User: What is the target, and where is the site?

Advisor: It is a winged helix-turn-helix domain-containing protein from Muribaculaceae, possibly just one domain of it. The site is mostly helical, combining hydrophobic surface with several charged side chains.

User: Here are the sequences.

Target: MNTDTIGLNAGCVWATLNEADALGTKQLKKIAKIKTEKDLYAALGWLAREGKVNFQESEDGKELIVSLVQ

Starting nanobody: QVQLVESGGGLVQAGDSLRVSCAGSGFTIEYYITGWFRQAPGKEREFVASIFAFDKTYYADSVRGRFTISRDNAESMMYLQMNSLKPEDTAVYYCAAGRGYDPADFAGGNADYWGQGTQVTVSS

Predicted structure:
């Protein structure tokens, strides 16, 4: 995992969320074709620092619900 | 050191097709948003097309349906197929790459690396 792979994964997450309203992290990882949770959260951290995503805890508290900031 | 080198420009007639190419080195193009811009004499540089995650493509309205962007990640090559060329397509065409992910930011000219350009001239 490095700057380049984080950038690609951020692009995949952004593109996935751009076509959806909101997704749980499990489905987001699957649709964005990201292999590990570590890689998913690295990409989400980048997007969050840039102000591109919102997070909400799921009702059962077992995953995050992620959406794009408008 | 990242380098982008365009080729394939030339003089053509209106209605002709032309393919320009961009050879990338010093990076893995798959991990970058990449695309094409153009600048006509006396005008500002404008976005033409981009490609990135999942090979999703975006086009300026002025070229949609006539131009096709593609890339060969294994050969580190990017291409712009230009069909039905018009005199208003006359410009220097620049290949560009960036670490971003949002195609709107890229289209605004937010790229980290630029080629030197190749001239495309379309006569009527």
């Amino acid at each position: 995992m490095n700057t380049d792979t984080i950038g690609l994964n951020a692009g995949c997450v952004w593109a996935t969320l751009n076509e959806a309203d909101a997704l749980g992290t499990k489905q987001l990882k699957k649709i964005a074709k990201i292999k590990t949770e570590k890689d998913l959260y690295a990409a989400l951290g980048w997007l969050a620092r840039e102000g591109k995503v919102n997070f909400q805890e799921s009702e059962d508290g077992k995953e995050l619900i992620v959406s794009l900031v408008q | 050191q990242v380098q982008l080198v365009e080729s394939g420009g030339g003089l053509v007639q209106a209605g002709d097709s032309l393919r320009v190419s961009c050879a990338g080195s010093g990076f893995t193009i798959e991990y970058y948003i990449t695309g094409w811009f153009r600048q006509a004499p006396g005008k500002e540089r404008e976005f033409v097309a981009s490609i990135f995650a999942f090979d999703k493509t975006y086009y300026a309205d002025s070229v949609r349906g006539r131009f096709t962007i593609s890339r060969d990640n294994a050969e580190s090559m990017m291409y712009l197929q230009m069909n039905s060329l018009k005199p208003e397509d006359t410009a220097v065409y620049y290949c560009a790459a960036g670490r971003g992910y949002d195609p709107a930011d890229f289209a605004g000219g937010n790229a980290d690396y630029w080629g030197q350009g190749t001239q495309v001239t379309v006569s009527s």

How do they meet?

Advisor: All structures and outcomes here are computed, not measured. Numbering is sequential along each chain, not an antibody scheme. The nanobody's CDR1 sits near target Asp4, CDR2 follows the helix from Leu8 to Glu19, and CDR3 reaches the target's Trp14, Trp46 and Lys52.

User: What does the nanobody mutant Y31I/R99Y do?

Advisor: Tyr31 rests against target Asp4, Thr5 and Leu8, and Arg99 forms a salt bridge with that aspartate. The pair is predicted to impair binding severely. No reliable complex emerges, perhaps because ring contacts and charge pairing go together.

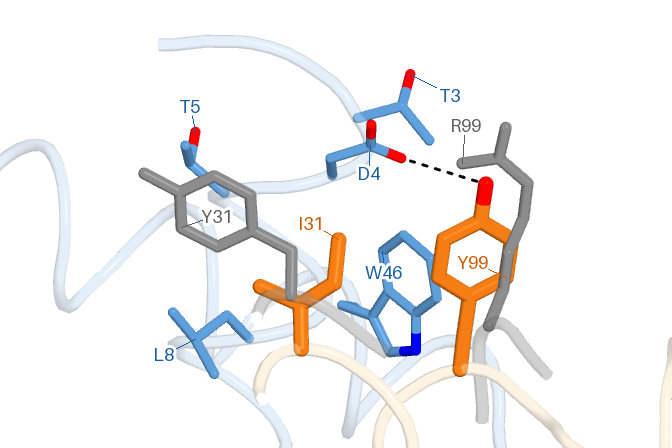
Y31I/R99Y near target Asp4, Thr5 and Leu8, with old side chains gray, new ones orange and target residues blue. Each close-up shows one of several predicted models, with close polar atoms joined by dashes; a bond that most other predictions lack is treated as absent in the text.

User: And Y32L/D102S?

Advisor: Tyr32 hydrogen-bonds to target Asp4, while Asp102 touches target Trp14 and pairs with Lys52. Replacing both is predicted to impair binding greatly, leaving the placement uncertain. Leucine cannot make that hydrogen bond, nor serine the salt bridge, and either loss could matter.

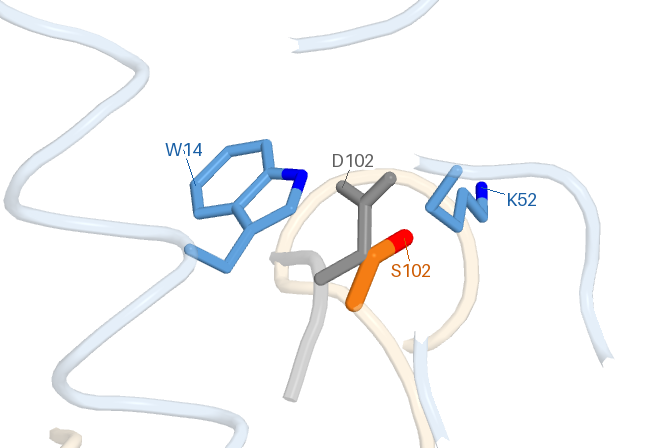
D102S, overlaid on the earlier pose, near target Trp14 and Lys52.

User: What about Y31H/R99Y?

Advisor: This again alters Tyr31 and Arg99, both beside target Asp4. It is predicted to impair binding sharply, with no dependable pose. R99Y is a shared suspect, but position 31 changes both times too.

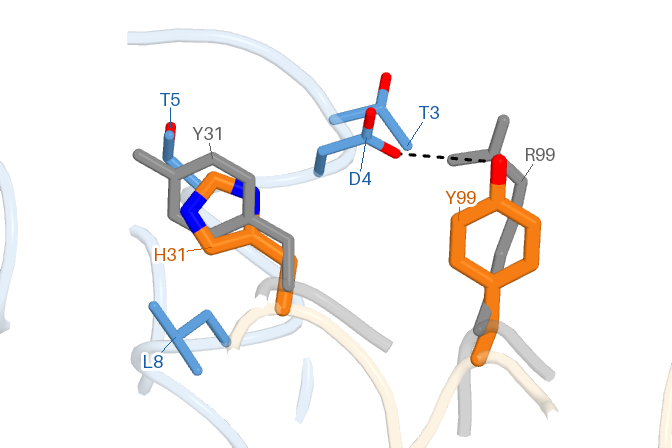
Y31H/R99Y beside target Thr3, Asp4, Thr5 and Leu8.

User: How does Y31L/F54D fare?

Advisor: Besides Tyr31, it replaces Phe54, which lies against target Cys12, Ala15, Ala32 and Lys33. Together they are predicted to impair binding heavily. The model finds no convincing fit, and a carboxylate plausibly suits that largely nonpolar patch poorly.

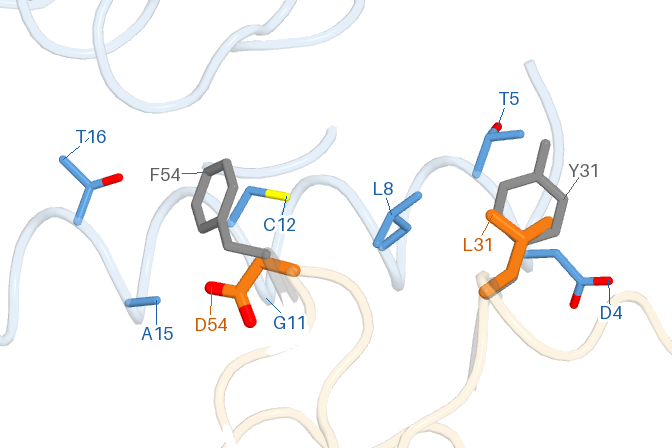
Y31L/F54D, overlaid on the earlier pose, near target Asp4, Leu8, Cys12 and Ala15.

User: And Y101P/D102S?

Advisor: Tyr101 spans target Ala10, Gly11, Trp14, Trp46, Leu47 and Lys52 and hydrogen-bonds to Glu50, while Asp102 pairs with that lysine. This mutant is predicted to improve binding and becomes the best design so far.

Pro101 keeps target Ala10, Trp46, Leu47 and Glu50, and Ser102 touches Lys52. Arg99 gains target Trp46, while nanobody Asp105 comes close to the like-charged Glu50. The contacts don't readily explain the gain, though proline may stiffen the loop. Since D102S is tolerated here, Y32L looks the likelier problem earlier.

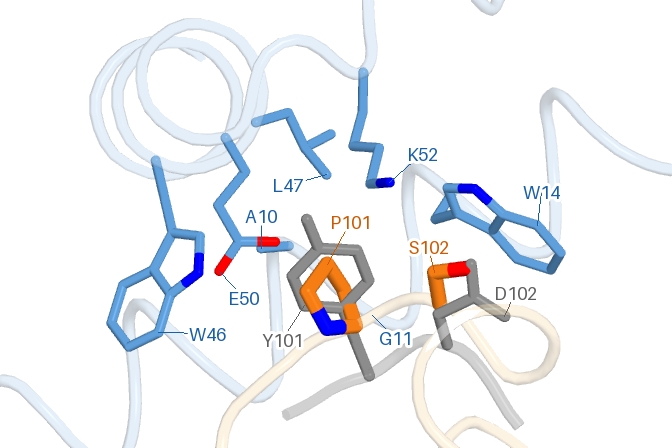
Y101P/D102S among target Ala10, Trp14, Trp46, Leu47, Glu50 and Lys52.

User: With those carried forward, what does F52Y/A53K do?

Advisor: Phe52 contacts target Leu8 and Gly11, and Ala53 meets Gly11 and Cys12. The change is predicted to impair binding markedly, with no trustworthy arrangement. Both residues sit close to the helix, where extra bulk may not fit.

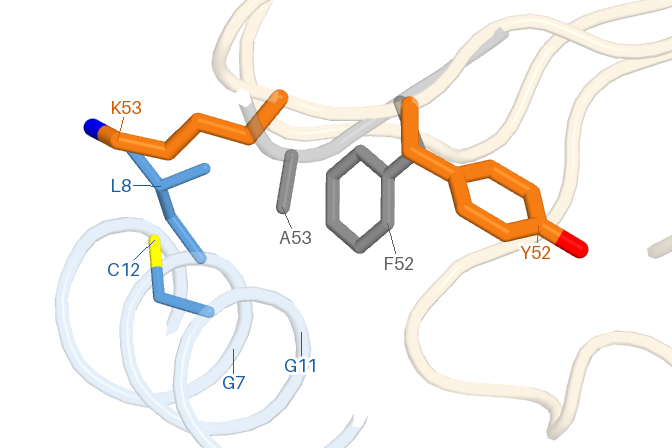
F52Y/A53K, overlaid on the earlier pose, near target Leu8, Gly11 and Cys12.

User: Y31R/S102V?

Advisor: Tyr31 covers target Asp4, Thr5 and Leu8, and Ser102 touches target Lys52. This combination is predicted to impair binding badly. Its position is unresolved, so nothing shows arginine exploiting the nearby aspartate.

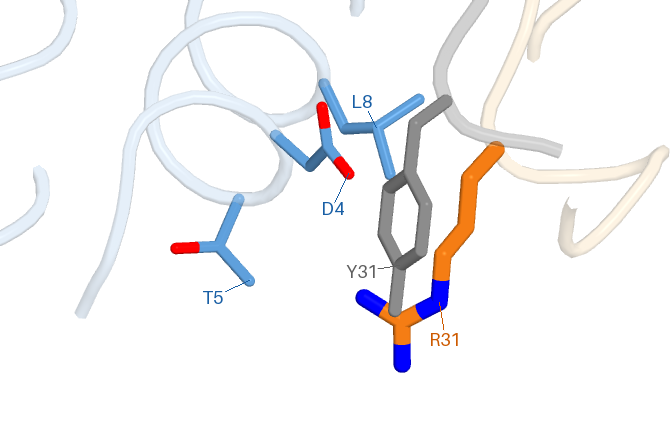
Y31R beside target Asp4, Thr5 and Leu8.

User: What about F52K/P103A?

Advisor: Phe52 lies on target Leu8 and Gly11, and Pro103 on target Trp14. These replacements are predicted to impair binding severely. No clear pose results, possibly because one brings charge to a nonpolar surface and the other loosens CDR3.

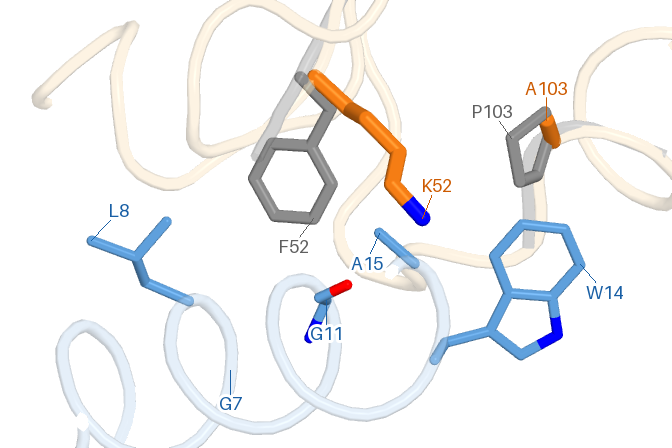
F52K/P103A, overlaid on the earlier pose, near target Leu8, Gly11 and Trp14.

User: And Y31I/D105N?

Advisor: Along with Tyr31, this changes Asp105, which pairs with target Lys52 but sits near Glu50. The mutant is predicted to impair binding greatly, and its docking is uncertain. Asparagine would remove the attraction along with the repulsion, though losing the tyrosine could also be responsible.

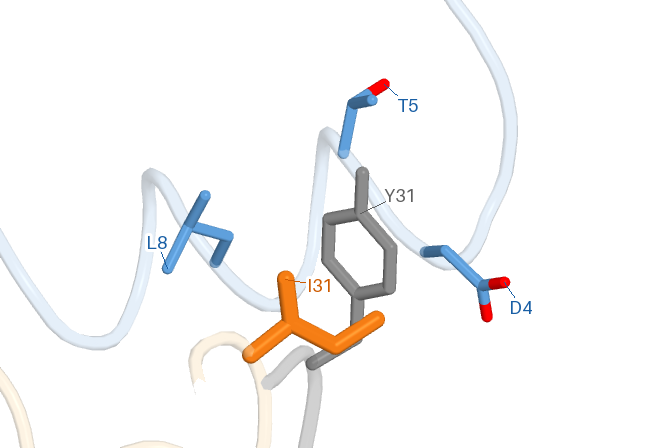
Y31I beside target Asp4, Thr5 and Leu8.

User: How about F52P/G100S?

Advisor: Phe52 covers target Leu8 and Gly11, whereas Gly100 only grazes target Glu50. Changing both is predicted to impair binding sharply, without a credible complex. Either replacement could distort its loop's backbone.

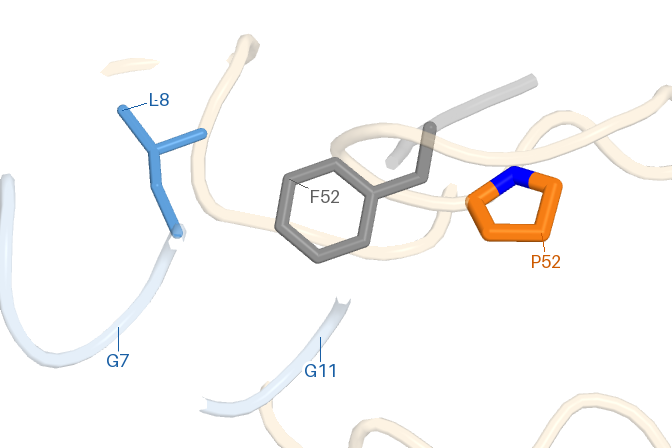
F52P near target Gly7, Leu8 and Gly11.

User: What does A53V/P101R do?

Advisor: Ala53 touches target Gly11 and Cys12, and Pro101 meets target Ala10, Trp46, Leu47 and Glu50. The pair is predicted to impair binding by a wide margin.

Val53 keeps alanine's contacts, while Arg101 trades the nonpolar ones for a salt bridge to Glu50. Nanobody Tyr32 regains its hydrogen bond to target Asp4, Phe52 shifts from target Leu8 to Trp14, and Phe54 loses target Ala32. The added polar bonds apparently cannot offset the disturbed packing.

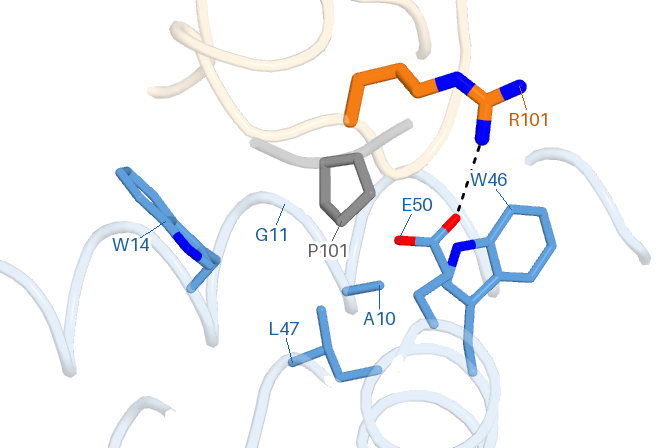
P101R near target Ala10, Trp46, Leu47 and Glu50.

User: And F54Y/S102R?

Advisor: Phe54 now contacts target Cys12, Ala15 and Ala32, and Ser102 adjoins target Lys52. This is predicted to impair binding heavily, leaving no reliable pose. Arginine might repel the lysine, or the added hydroxyl might crowd the patch.

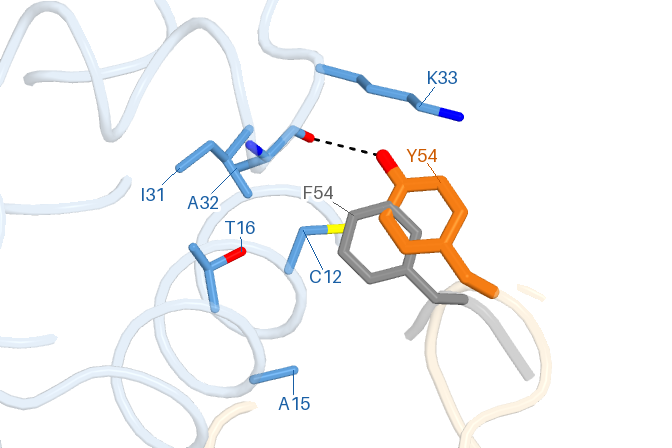
F54Y near target Cys12, Ala15, Ala32 and Lys33.

User: F52V/R99H?

Advisor: Phe52 lies against target Leu8 and Gly11, while Arg99 pairs with target Asp4 and touches Trp46. The two are predicted to impair binding markedly. The placement is doubtful, perhaps because both side chains shorten and histidine is mostly neutral.

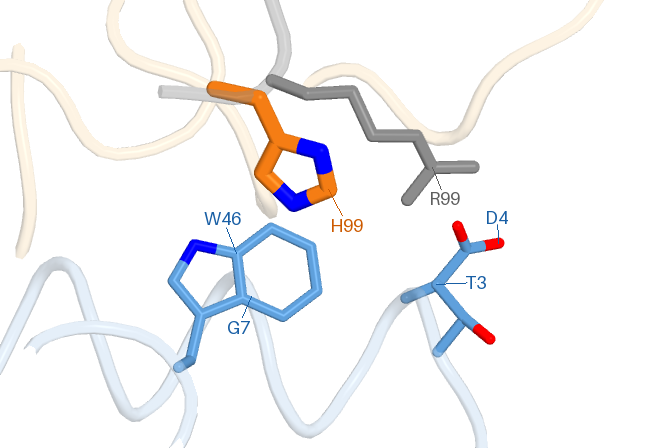
R99H near target Thr3, Asp4, Gly7 and Trp46.

User: What about Y58W/P103V?

Advisor: Tyr58 just brushes target Trp14 and Asn18, and Pro103 rests on that tryptophan. The mutant is predicted to impair binding greatly. Val103 still contacts target Trp14 and Trp58 skims it, so contacts explain little. Proline's hold on the loop shape may matter.

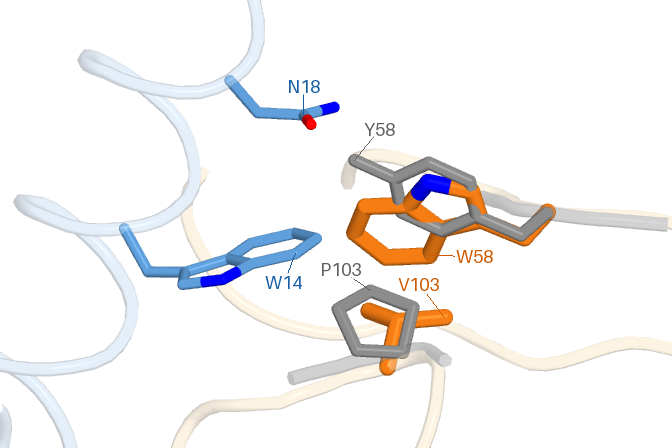
Y58W/P103V beside target Trp14 and Asn18.

User: And P101M/S102M?

Advisor: Pro101 meets target Ala10, Trp46, Leu47 and Glu50, and Ser102 touches target Lys52. These replacements are predicted to improve binding, making this the best design so far.

Met101 has no lasting target contact, but Met102 reaches target Ala10, Gly11, Trp14, Leu47 and Lys52, much of the surface Tyr101 originally covered. Nanobody Tyr32 recovers its hydrogen bond to target Asp4, and Arg99 gains Thr3. A flexible, nonpolar chain plausibly fits this hollow well, although neither methionine is tested alone.

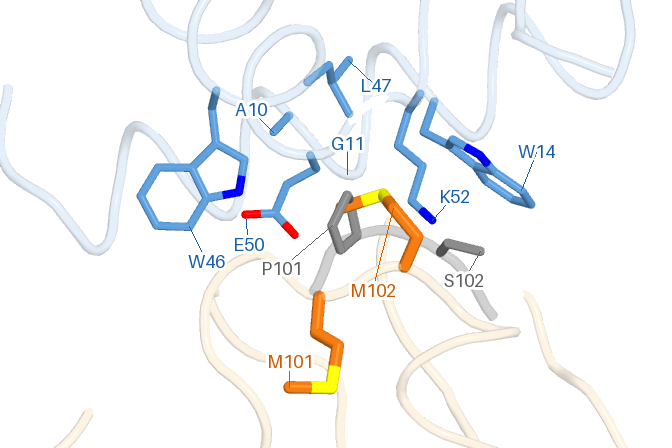
P101M/S102M among target Ala10, Gly11, Trp14, Trp46, Leu47 and Lys52.

User: Keeping both methionines, what does Y32H/R99L do?

Advisor: Tyr32 hydrogen-bonds to target Asp4, and Arg99 pairs with it while touching Thr3. Replacing them is predicted to impair binding severely.

His32 makes no consistent contact, and Leu99 touches target Thr3, Asp4, Gly7 and Trp46 without a salt bridge. Nanobody Tyr31, Ala53 and Phe54 lose target Thr5, Gly11 and Lys33, respectively. Leaving Asp4 without those polar partners probably loosens the wider interface.

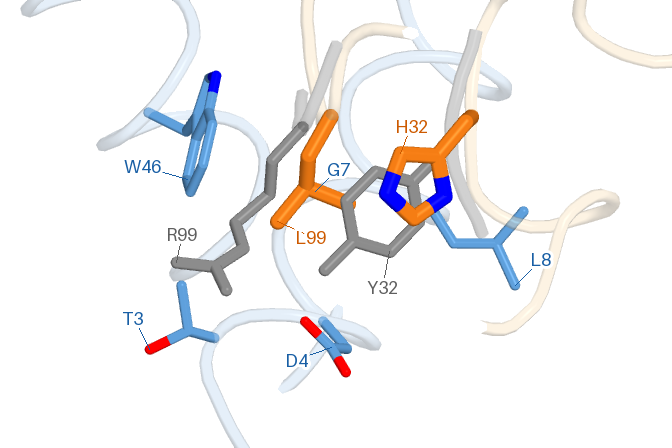
Y32H/R99L around target Thr3, Asp4, Gly7 and Trp46.

User: How does K56F/M102Y fare?

Advisor: Lys56 forms a salt bridge with target Glu19, and Met102 occupies the hollow by target Trp14 and Leu47. The change is predicted to impair binding sharply, with no convincing pose. The charge pair is removed, and a rigid ring may fit the hollow poorly from this position.

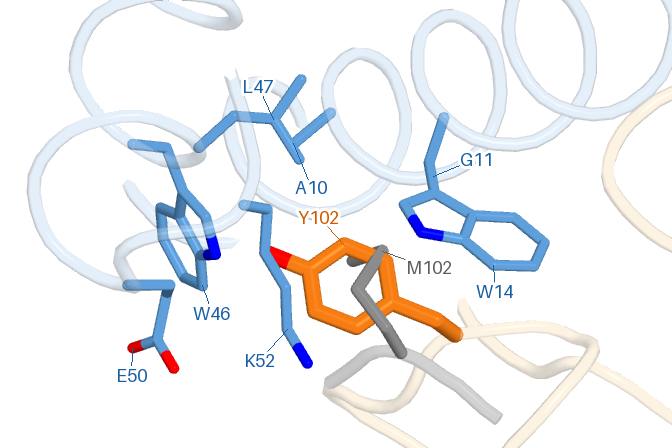
M102Y near target Ala10, Trp14, Leu47 and Lys52.

User: And A53N/K56R?

Advisor: Ala53 sits against target Gly11 and Cys12, and Lys56 pairs with target Glu19. This mutant is predicted to impair binding badly, and no dependable complex forms. Arginine keeps the charge, so the larger, polar asparagine seems the likelier cause.

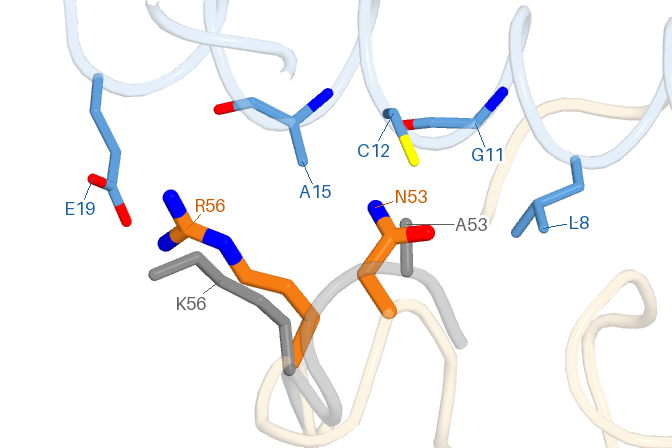
A53N/K56R, overlaid on the earlier pose, near target Gly11, Cys12 and Glu19.

User: What about A53P/M102D?

Advisor: Ala53 adjoins target Gly11 and Cys12, while Met102 contacts target Ala10, Gly11, Trp14, Leu47 and Lys52. The pair is predicted to impair binding greatly, leaving the pose unsettled. Proline may strain CDR2, and aspartate, though present at the start, probably cannot replace methionine's nonpolar contacts.

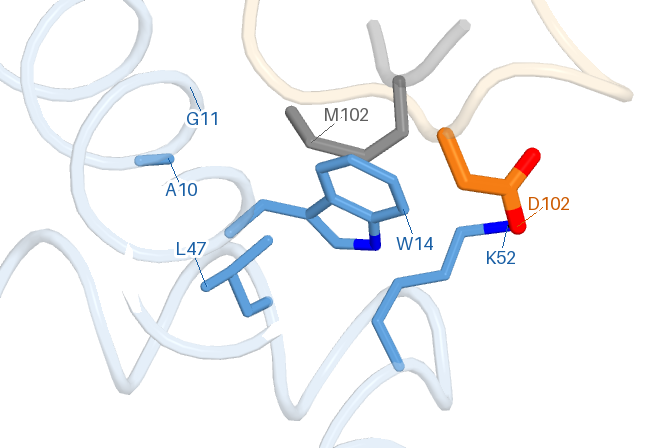
M102D near target Ala10, Gly11, Trp14, Leu47 and Lys52.

User: Which design is best overall?

Advisor: The one carrying Y101M/D102M relative to the start. It is predicted to improve binding greatly over the starting nanobody, with a moderately confident interface.

Its sequence: QVQLVESGGGLVQAGDSLRVSCAGSGFTIEYYITGWFRQAPGKEREFVASIFAFDKTYYADSVRGRFTISRDNAESMMYLQMNSLKPEDTAVYYCAAGRGMMPADFAGGNADYWGQGTQVTVSS

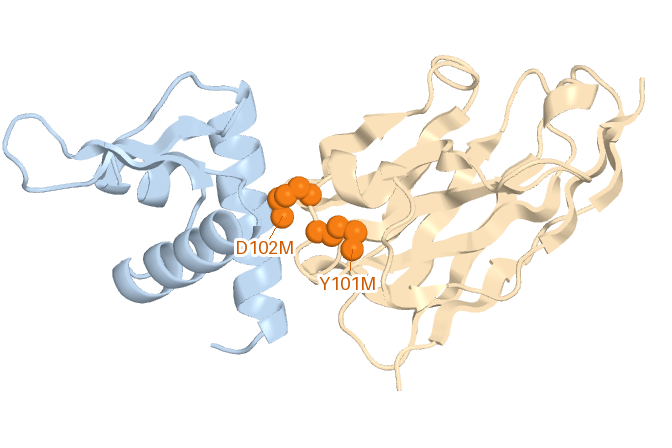
The final complex, with the target pale blue, the nanobody pale orange and the Y101M/D102M side chains as orange spheres.

User: What does this target want from a binder?

Advisor: The predictions favor a flexible, nonpolar side chain at nanobody position 102, reaching target Ala10, Gly11, Trp14 and Leu47. Beside it, Pro103 rests on target Trp14 and Gly100's backbone hydrogen-bonds to target Trp46, while position 101 need not make contact.

Along the target helix, they favor the nanobody's aromatic Tyr31, Phe52 and Phe54, with small Ala53 close against the surface. They also favor keeping polar partners: nanobody Tyr32 and Arg99 for target Asp4, Lys56 for target Glu19, and Asp105 for target Lys52.

They disfavor bulk at position 53, charge on the nonpolar patches, and stripping target Asp4 of its partners. Every mutant pairs replacements, so these preferences for individual positions remain inferences.